User: The target is the bacterial ribonuclease VapC.

Target sequence: MLVLADTTVLIDYLRNAPSAERLERLLVRGDVVCTTAINIEEIVRGLRSAERGVATRLVAGLVIVPLGAREGWQAGAWRSHFGARGTTLSQAHCLIAAAALSADALLATGNPKDFPMTEIVVEHWPVGR

Starting nanobody, numbered sequentially: EVQLQASGGGFVQPGGSLRLSCAASGSLSDVFAVGWFRQAPGKEREFVSAIMTGPSGRSYYADSVKGRFTISRDNSKNTVYLQMNSLRAEDTATYYCAPAVLIGDRFIPQYWGQGTQVTVSS

The two are predicted to dock like this:
């Protein structure tokens, strides 16, 4: 099973918070965990100096789903579709969701309300602080 | 912009088979999905089948063609194929392939090219 880990899940891992053990079990079990360049940017933007080593090792163990033209087409279609119906979705969330759909990955996130599109499987991973 | 050209149509008897081709002018990786749609005389275009171009390669079928039609892709030839088996008179239509995105449970074509005629008749 392929799991795409959203930023909230990855941050939990770096800070040994509630979802960290669940992610660790997947990695140890040899399940493929992926993410996108957007998620890496969001992590790095808030990265603490003490976290740099762990973050580097975490990212090295992840598969990066590319964000190319096809993800752009799908993300734009979602953003337009939901916008026309009164729901404003962020560019970042639509691109992350498009990567998940393109890879047929389960999207693991602490904020499932950010991913209302039913074309992907979204799994709520409670995250802590 | 990737151009998609459908070909391979023809005349066939009920129960027969045809294989349609959808050749891309550029890389298939530049579109999200390739969908096959068909239009019979006097009817609206309807969805037939689609295949995602991403890593999953997941395929989708209209209920009316499940088990009879198989969609596949050959990335080395930038071509998507529709193998149509056990053809029926109701499958008579002009068949189009188009780049598509997935909204809800429907593939939405982004633009149309020329189609290829499939005629199933005794």
């Amino acid at each position: 099973m392929l799991v795409l880990a959203d930023t909230t899940v990855l941050i939990d891992y770096l800070r040994n918070a509630p979802s960290a053990e669940r992610l660790e079990r997947l990695l140890v079990r040899g399940d493929v965990v992926c993410t996108t360049a957007i998620n890496i940017e969001e992590i790095v933007r808030g990265l603490r100096s003490a976290e740099r080593g762990v973050a580097t090792r975490l990212v090295a163990g992840l598969v990066i789903v590319p964000l190319g033209a096809r993800e752009g087409w799908q993300a734009g279609a979602w953003r337009s579709h939901f916008g026309a119906r009164g729901t404003t979705l962020s560019q970042a969330h639509c691109l992350i969701a498009a990567a998940a759909l393109s890879a047929d990955a389960l999207l693991a996130t602490g904020n499932p309300k950010d991913f209302p599109m039913t074309e992907i499987v979204v799994e709520h991973w409670p995250v802590g602080r | 912009e990737v151009q998609l050209q459908a070909s391979g149509g023809g005349f066939v008897q009920p129960g027969g088979s045809l294989r349609l081709s959808c050749a891309a002018s550029g890389s298939l990786s530049d579109v999200f999905a390739v969908g096959w749609f068909r239009q019979a005389p006097g009817k609206e275009r309807e969805f037939v089948s689609a295949i995602m171009t991403g890593p999953s390669g997941r395929s989708y079928y209209a209920d009316s063609v499940k088990g009879r039609f198989t969609i596949s892709r050959d990335n080395s030839k930038n071509t998507v194929y529709l193998q149509m088996n056990s053809l029926r008179a109701e499958d008579t239509a002009t068949y189009y392939c188009a780049p598509a995105v997935l909204i809800g449970d429907r593939f939405i074509p982004q633009y149309w090219g020329q189609g290829t005629q499939v005629t199933v008749s005794s």

All structures and binding outcomes here are computed, not measured.

The first trial mutates binder Thr53 to Val and Gly54 to Ser. What happens?

Reply: Thr53's backbone hydrogen-bonds to target Arg70, while Gly54 grazes target Arg70 and Ser102. Predicted affinity is about unchanged, so the starting design remains the current lead. Binder Ser56 loses its bonds to target Ser102, but it and Ser54 now bond to target Asp104, perhaps compensating.

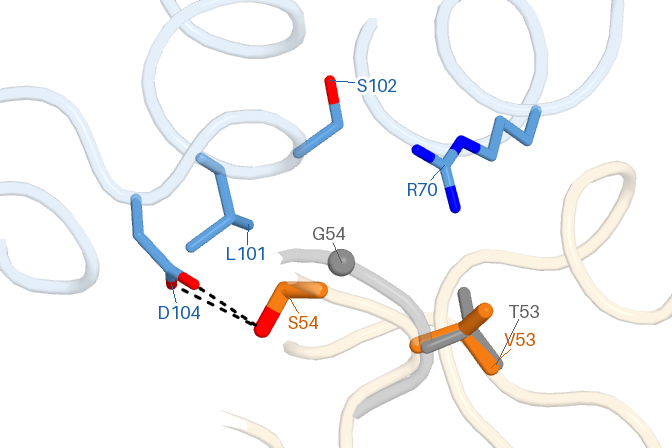
Thr53 to Val and Gly54 to Ser near target Arg70 and Asp104, with old side chains gray, new ones orange and target residues blue. The close-ups each come from a single predicted structure, whose polar contacts are dashed; only those that persist from model to model count as bonds in the text.

User: What about Phe32 to Arg with Ser56 to Arg?

Reply: Phe32 packs against target Arg70, Gln74, Leu101 and Ser102; Ser56 bonds to target Ser102. The pair is predicted to be severely damaging. No reliable pose emerges, though a positive charge beside target Arg70 could plausibly be repelled.

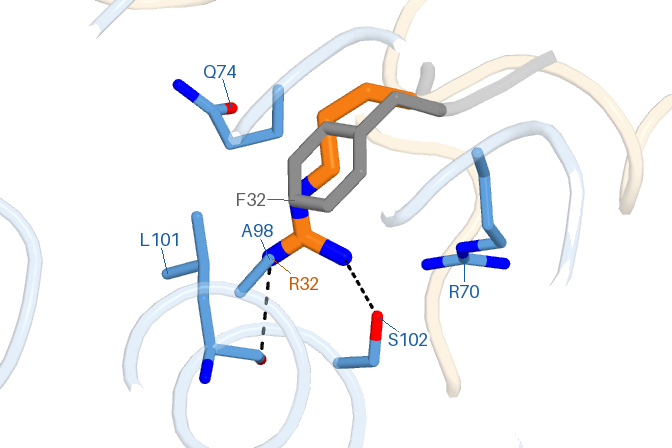
Phe32 to Arg near target Arg70 and Leu101.

User: Met52 to Tyr and Gln110 to Met?

Reply: Met52 rests on target Leu101, and Gln110 on target Trp73. Predicted affinity decreases sharply. The placement becomes uncertain; tyrosine may be too bulky at 52.

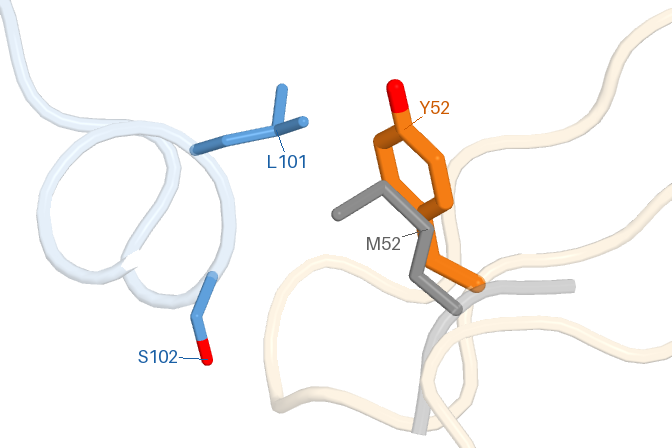
Met52 to Tyr near target Leu101.

User: Val31 to Tyr, Thr53 to Val and Ser56 to Pro?

Reply: Val31 brushes target Arg70, while Thr53 and Ser56 bond to target Arg70 and Ser102 respectively. This variant underperforms badly in silico, with no dependable pose. Val53 was in a tolerated pair, so suspicion falls on the others, particularly proline, which cannot donate hydrogen bonds.

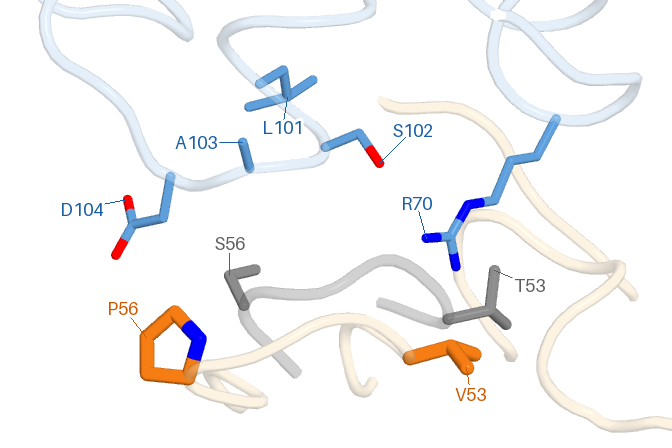
Ser56 to Pro and Thr53 to Val near target Arg70 and Ser102.

User: Met52 to Leu and Gly104 to Ala?

Reply: Met52 contacts target Leu101, and Gly104's backbone bonds to target Glu119. The pair is expected to enhance affinity and becomes the current lead. Both contacts persist, and binder Asp105 gains hydrogen bonds to target Thr118 and Glu119, despite the latter's like charge. Alanine may steady the CDR3 loop.

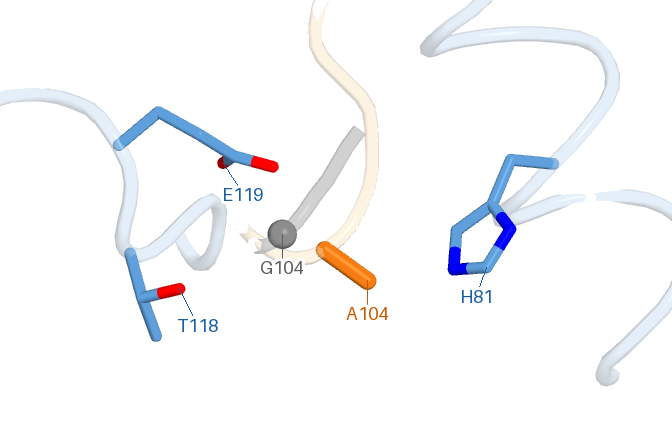
Gly104 to Ala near target Thr118 and Glu119.

User: Next, binder Leu102 to Tyr and Pro109 to Ala?

Reply: Leu102 packs against target Leu101 and Glu119, its backbone bonding to target Gln74; Pro109 has no lasting contact. Predicted affinity increases, and both mutations join the current lead. The contacts are unchanged and leave the gain unexplained, though a ring might cover this surface better.

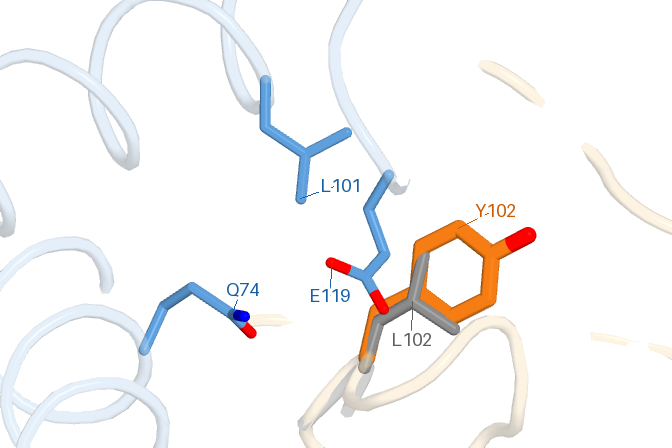
Leu102 to Tyr near target Gln74, Leu101 and Glu119.

User: Val31 to Thr and Ser56 to Ile?

Reply: Val31 skims target Arg70; Ser56 bonds to target Ser102 and lies against target Ala103 and Asp104. The change is expected to reduce affinity. Ile56 keeps the packing but loses the hydrogen bonds, a likely cost, and binder Pro55 leaves target Ser102.

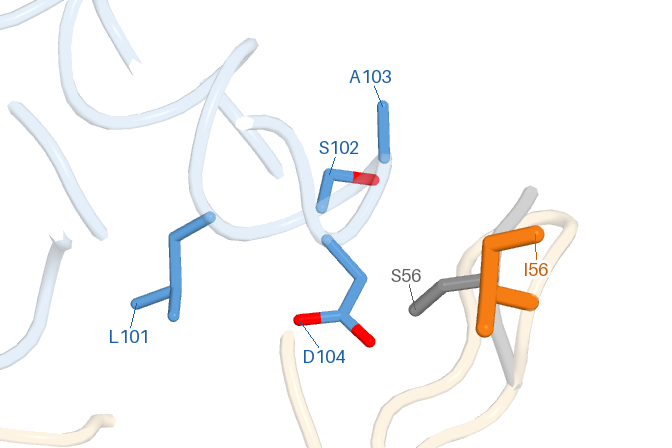
Ser56 to Ile near target Ser102, Ala103 and Asp104.

User: Pro55 to Arg, with Tyr102 back to Leu?

Reply: Pro55 sits on target Ser102, and Tyr102 on target Leu101 and Glu119. The variant underperforms the current lead in silico. Leu102 keeps the same partners, while Arg55 makes only glancing contacts. Losing either ring could be responsible.

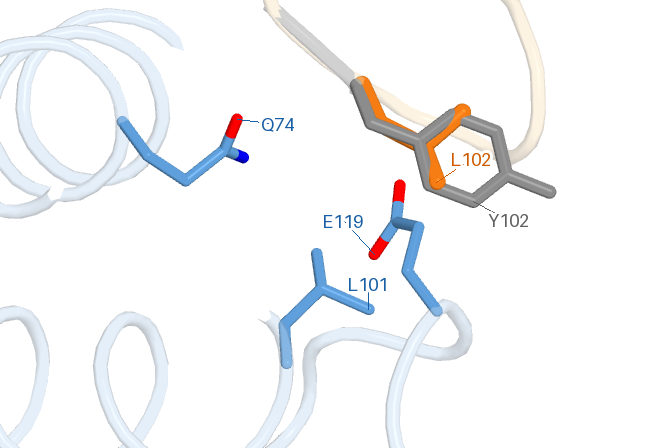
Tyr102 to Leu near target Leu101 and Glu119.

User: Asp30 to Val and Phe32 to Leu?

Reply: Asp30 lightly touches target Ala69, Arg70 and Trp73, while Phe32 spans target Arg70, Gln74, Leu101 and Ser102. Predicted affinity decreases steeply. Val30 packs on target Ala69, but Leu32 reaches only target Gln74 and Leu101, and several CDR2 contacts vanish. The aromatic ring may brace that neighboring loop.

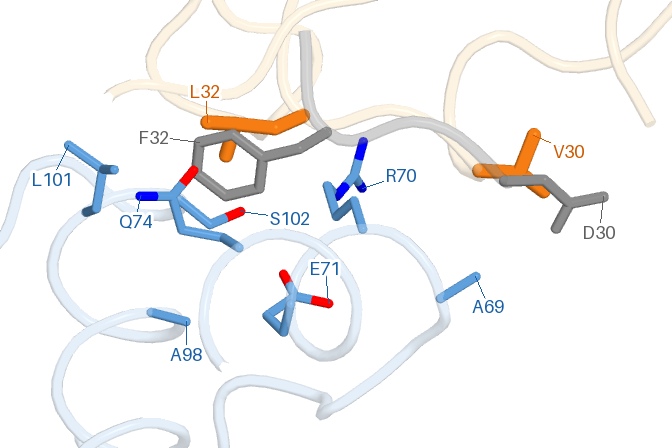
Phe32 to Leu and Asp30 to Val near target Ala69, Arg70 and Leu101.

User: Ser56 to Thr and Asp105 to Ser?

Reply: Ser56 bonds to target Ser102, and Asp105 to target Thr118 and Glu119. These mutations are predicted to be highly damaging. The bonds to target Ser102 and Thr118 disappear. Threonine retains a hydroxyl, but its branch may not fit, and serine may be too short at 105.

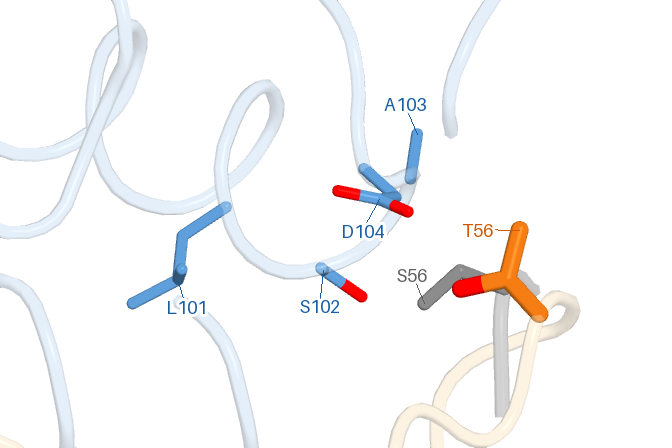
Ser56 to Thr near target Ser102 and Asp104.

User: Gly54 to Asp and Asp105 to Ile?

Reply: Gly54 barely reaches target Arg70 and Ser102; Asp105 bonds to target Thr118 and Glu119. The pair is expected to reduce affinity greatly. With no trustworthy pose, the cause is unclear, though isoleucine's side chain cannot hydrogen-bond.

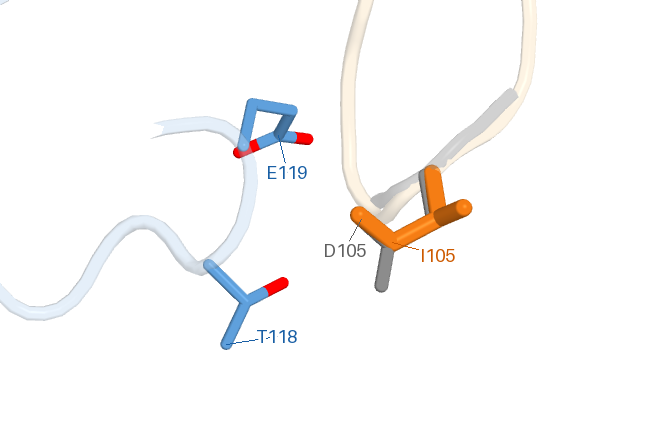
Asp105 to Ile near target Thr118 and Glu119.

User: Thr53 to Gly and Pro55 to Arg?

Reply: Thr53's backbone holds target Arg70, and Pro55 leans on target Ser102. In silico, this underperforms by a wide margin. Arg55 packs on target Leu2 and Ala103 and gains a backbone bond to target Ser102, but Gly53 loses its bond and Ser56 loses one too. Adding glycine while removing proline probably loosens CDR2.

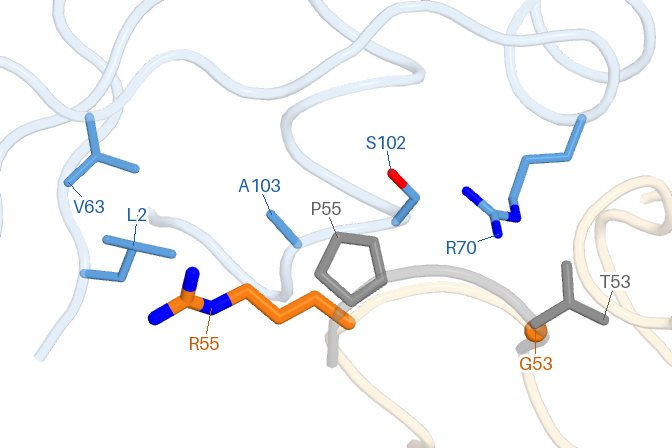
Pro55 to Arg and Thr53 to Gly near target Leu2, Arg70 and Ser102.

User: Ser56 to Tyr and Tyr102 to Trp?

Reply: Ser56 bonds to target Ser102, while Tyr102 contacts target Gln74, Leu101 and Glu119. Predicted affinity decreases drastically. Trp102 keeps those partners, but Tyr56 retains only target Ala103, and binder Phe32, Leu52 and Pro55 each lose packing. The added bulk may pry the surfaces apart.

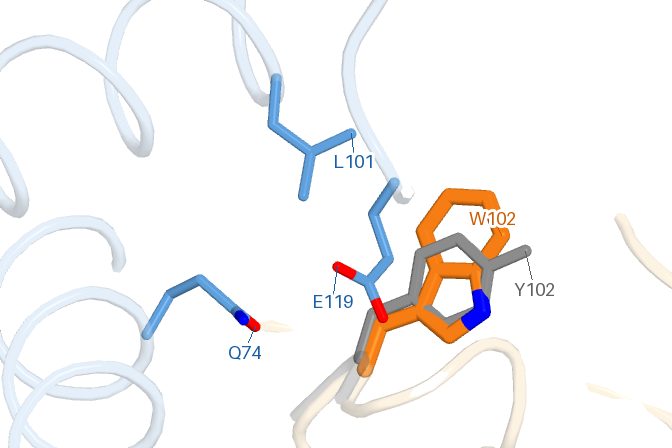
Tyr102 to Trp near target Gln74, Leu101 and Glu119.

User: Ser29 to Asp, Ile103 to Val and Gln110 to Asp?

Reply: Ser29's backbone bonds to target Arg70, Ile103 packs on target Ala77, Trp78 and His81, and Gln110 touches target Trp73. The trio is predicted to be advantageous and becomes the current lead. Asp29 forms a salt bridge with target Arg70, a plausible source of the gain. Val103 preserves the packing, while Asp110 makes no stable contact.

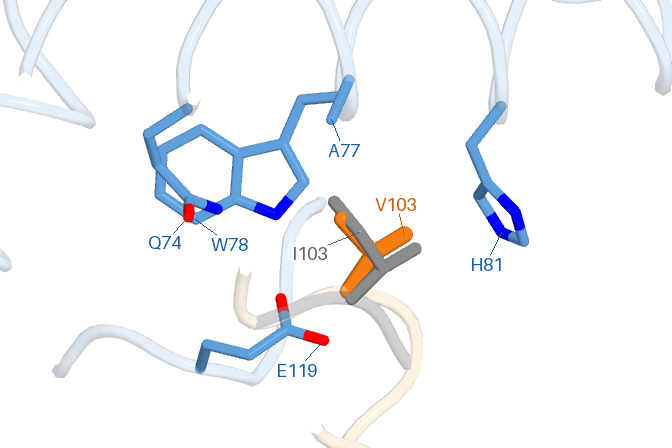
Ile103 to Val near target Ala77, Trp78 and His81.

User: Gly54 to Pro and Val103 to Gln?

Reply: Gly54 grazes target Arg70 and Ser102; Val103 nestles against target Ala77, Trp78 and His81. The pair is predicted to be very damaging, and no convincing pose results. Proline could distort CDR2, and polar glutamine may suit that largely nonpolar patch poorly.

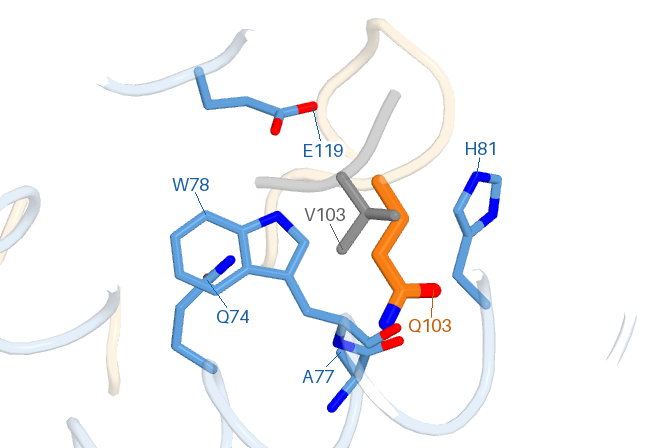
Val103 to Gln near target Ala77, Trp78 and His81, overlaid on the earlier pose.

User: Asp29 to Ser, Leu52 to Phe and Asp105 to Gly?

Reply: Asp29 pairs with target Arg70, Leu52 packs on target Leu101, and Asp105 bonds to target Thr118 and Glu119. These are expected to reduce affinity substantially. Phe52 keeps its contact, but the salt bridge and the bond to target Thr118 are gone, which likely contributes.

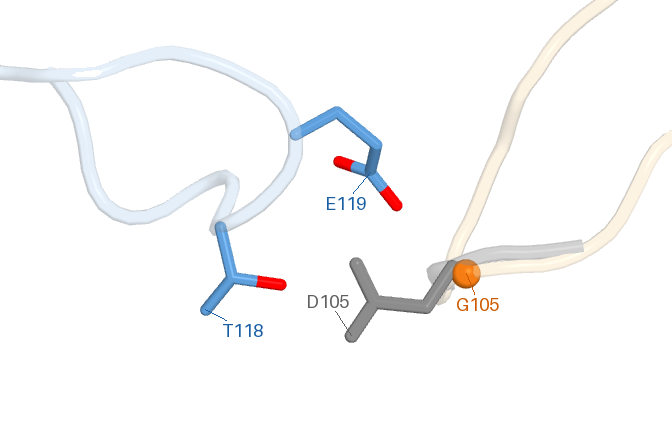
Asp105 to Gly near target Thr118 and Glu119.

User: Which design is best overall, and what does this target want?

Reply: The best carries Ser29 to Asp, Met52 to Leu, Leu102 to Tyr, Ile103 to Val, Gly104 to Ala, Pro109 to Ala and Gln110 to Asp. It far outperforms the start in silico.

Final sequence: EVQLQASGGGFVQPGGSLRLSCAASGSLDDVFAVGWFRQAPGKEREFVSAILTGPSGRSYYADSVKGRFTISRDNSKNTVYLQMNSLRAEDTATYYCAPAVYVADRFIADYWGQGTQVTVSS

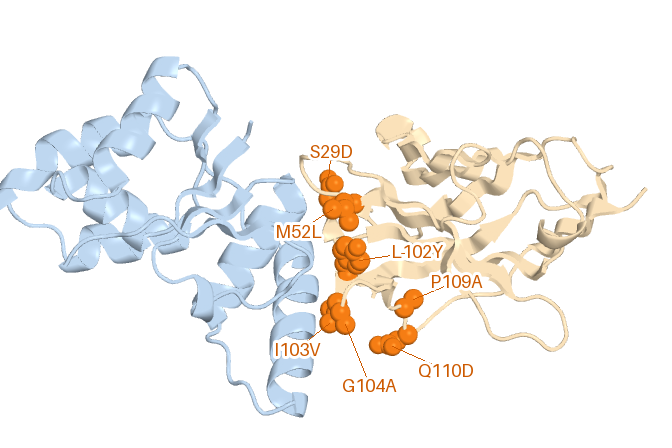
The final complex, with the target pale blue, the binder pale orange and mutated side chains as orange spheres.

Mutations always came in groups, so individual roles are inferred. The predictions favor acidic Asp29 opposite target Arg70, with aromatic Phe32 and aliphatic Leu52 against target Leu101. In CDR2, they favor Thr53's backbone bond to target Arg70, rigid Pro55 and small, polar Ser56 at target Ser102, and Arg58's salt bridge to target Asp104.

In CDR3, they favor nonpolar Val101 and Val103 along the target helix bearing Trp73, Ala77 and Trp78, and Tyr102 against target Leu101 and Glu119. Small Ala104 and polar Asp105 supply hydrogen bonds to target Glu119, with Asp105 also reaching target Thr118.

The predictions argue against replacing binder Phe32, Ser56 or Asp105, and against aromatics at 52, arginine at 55 or glutamine at 103.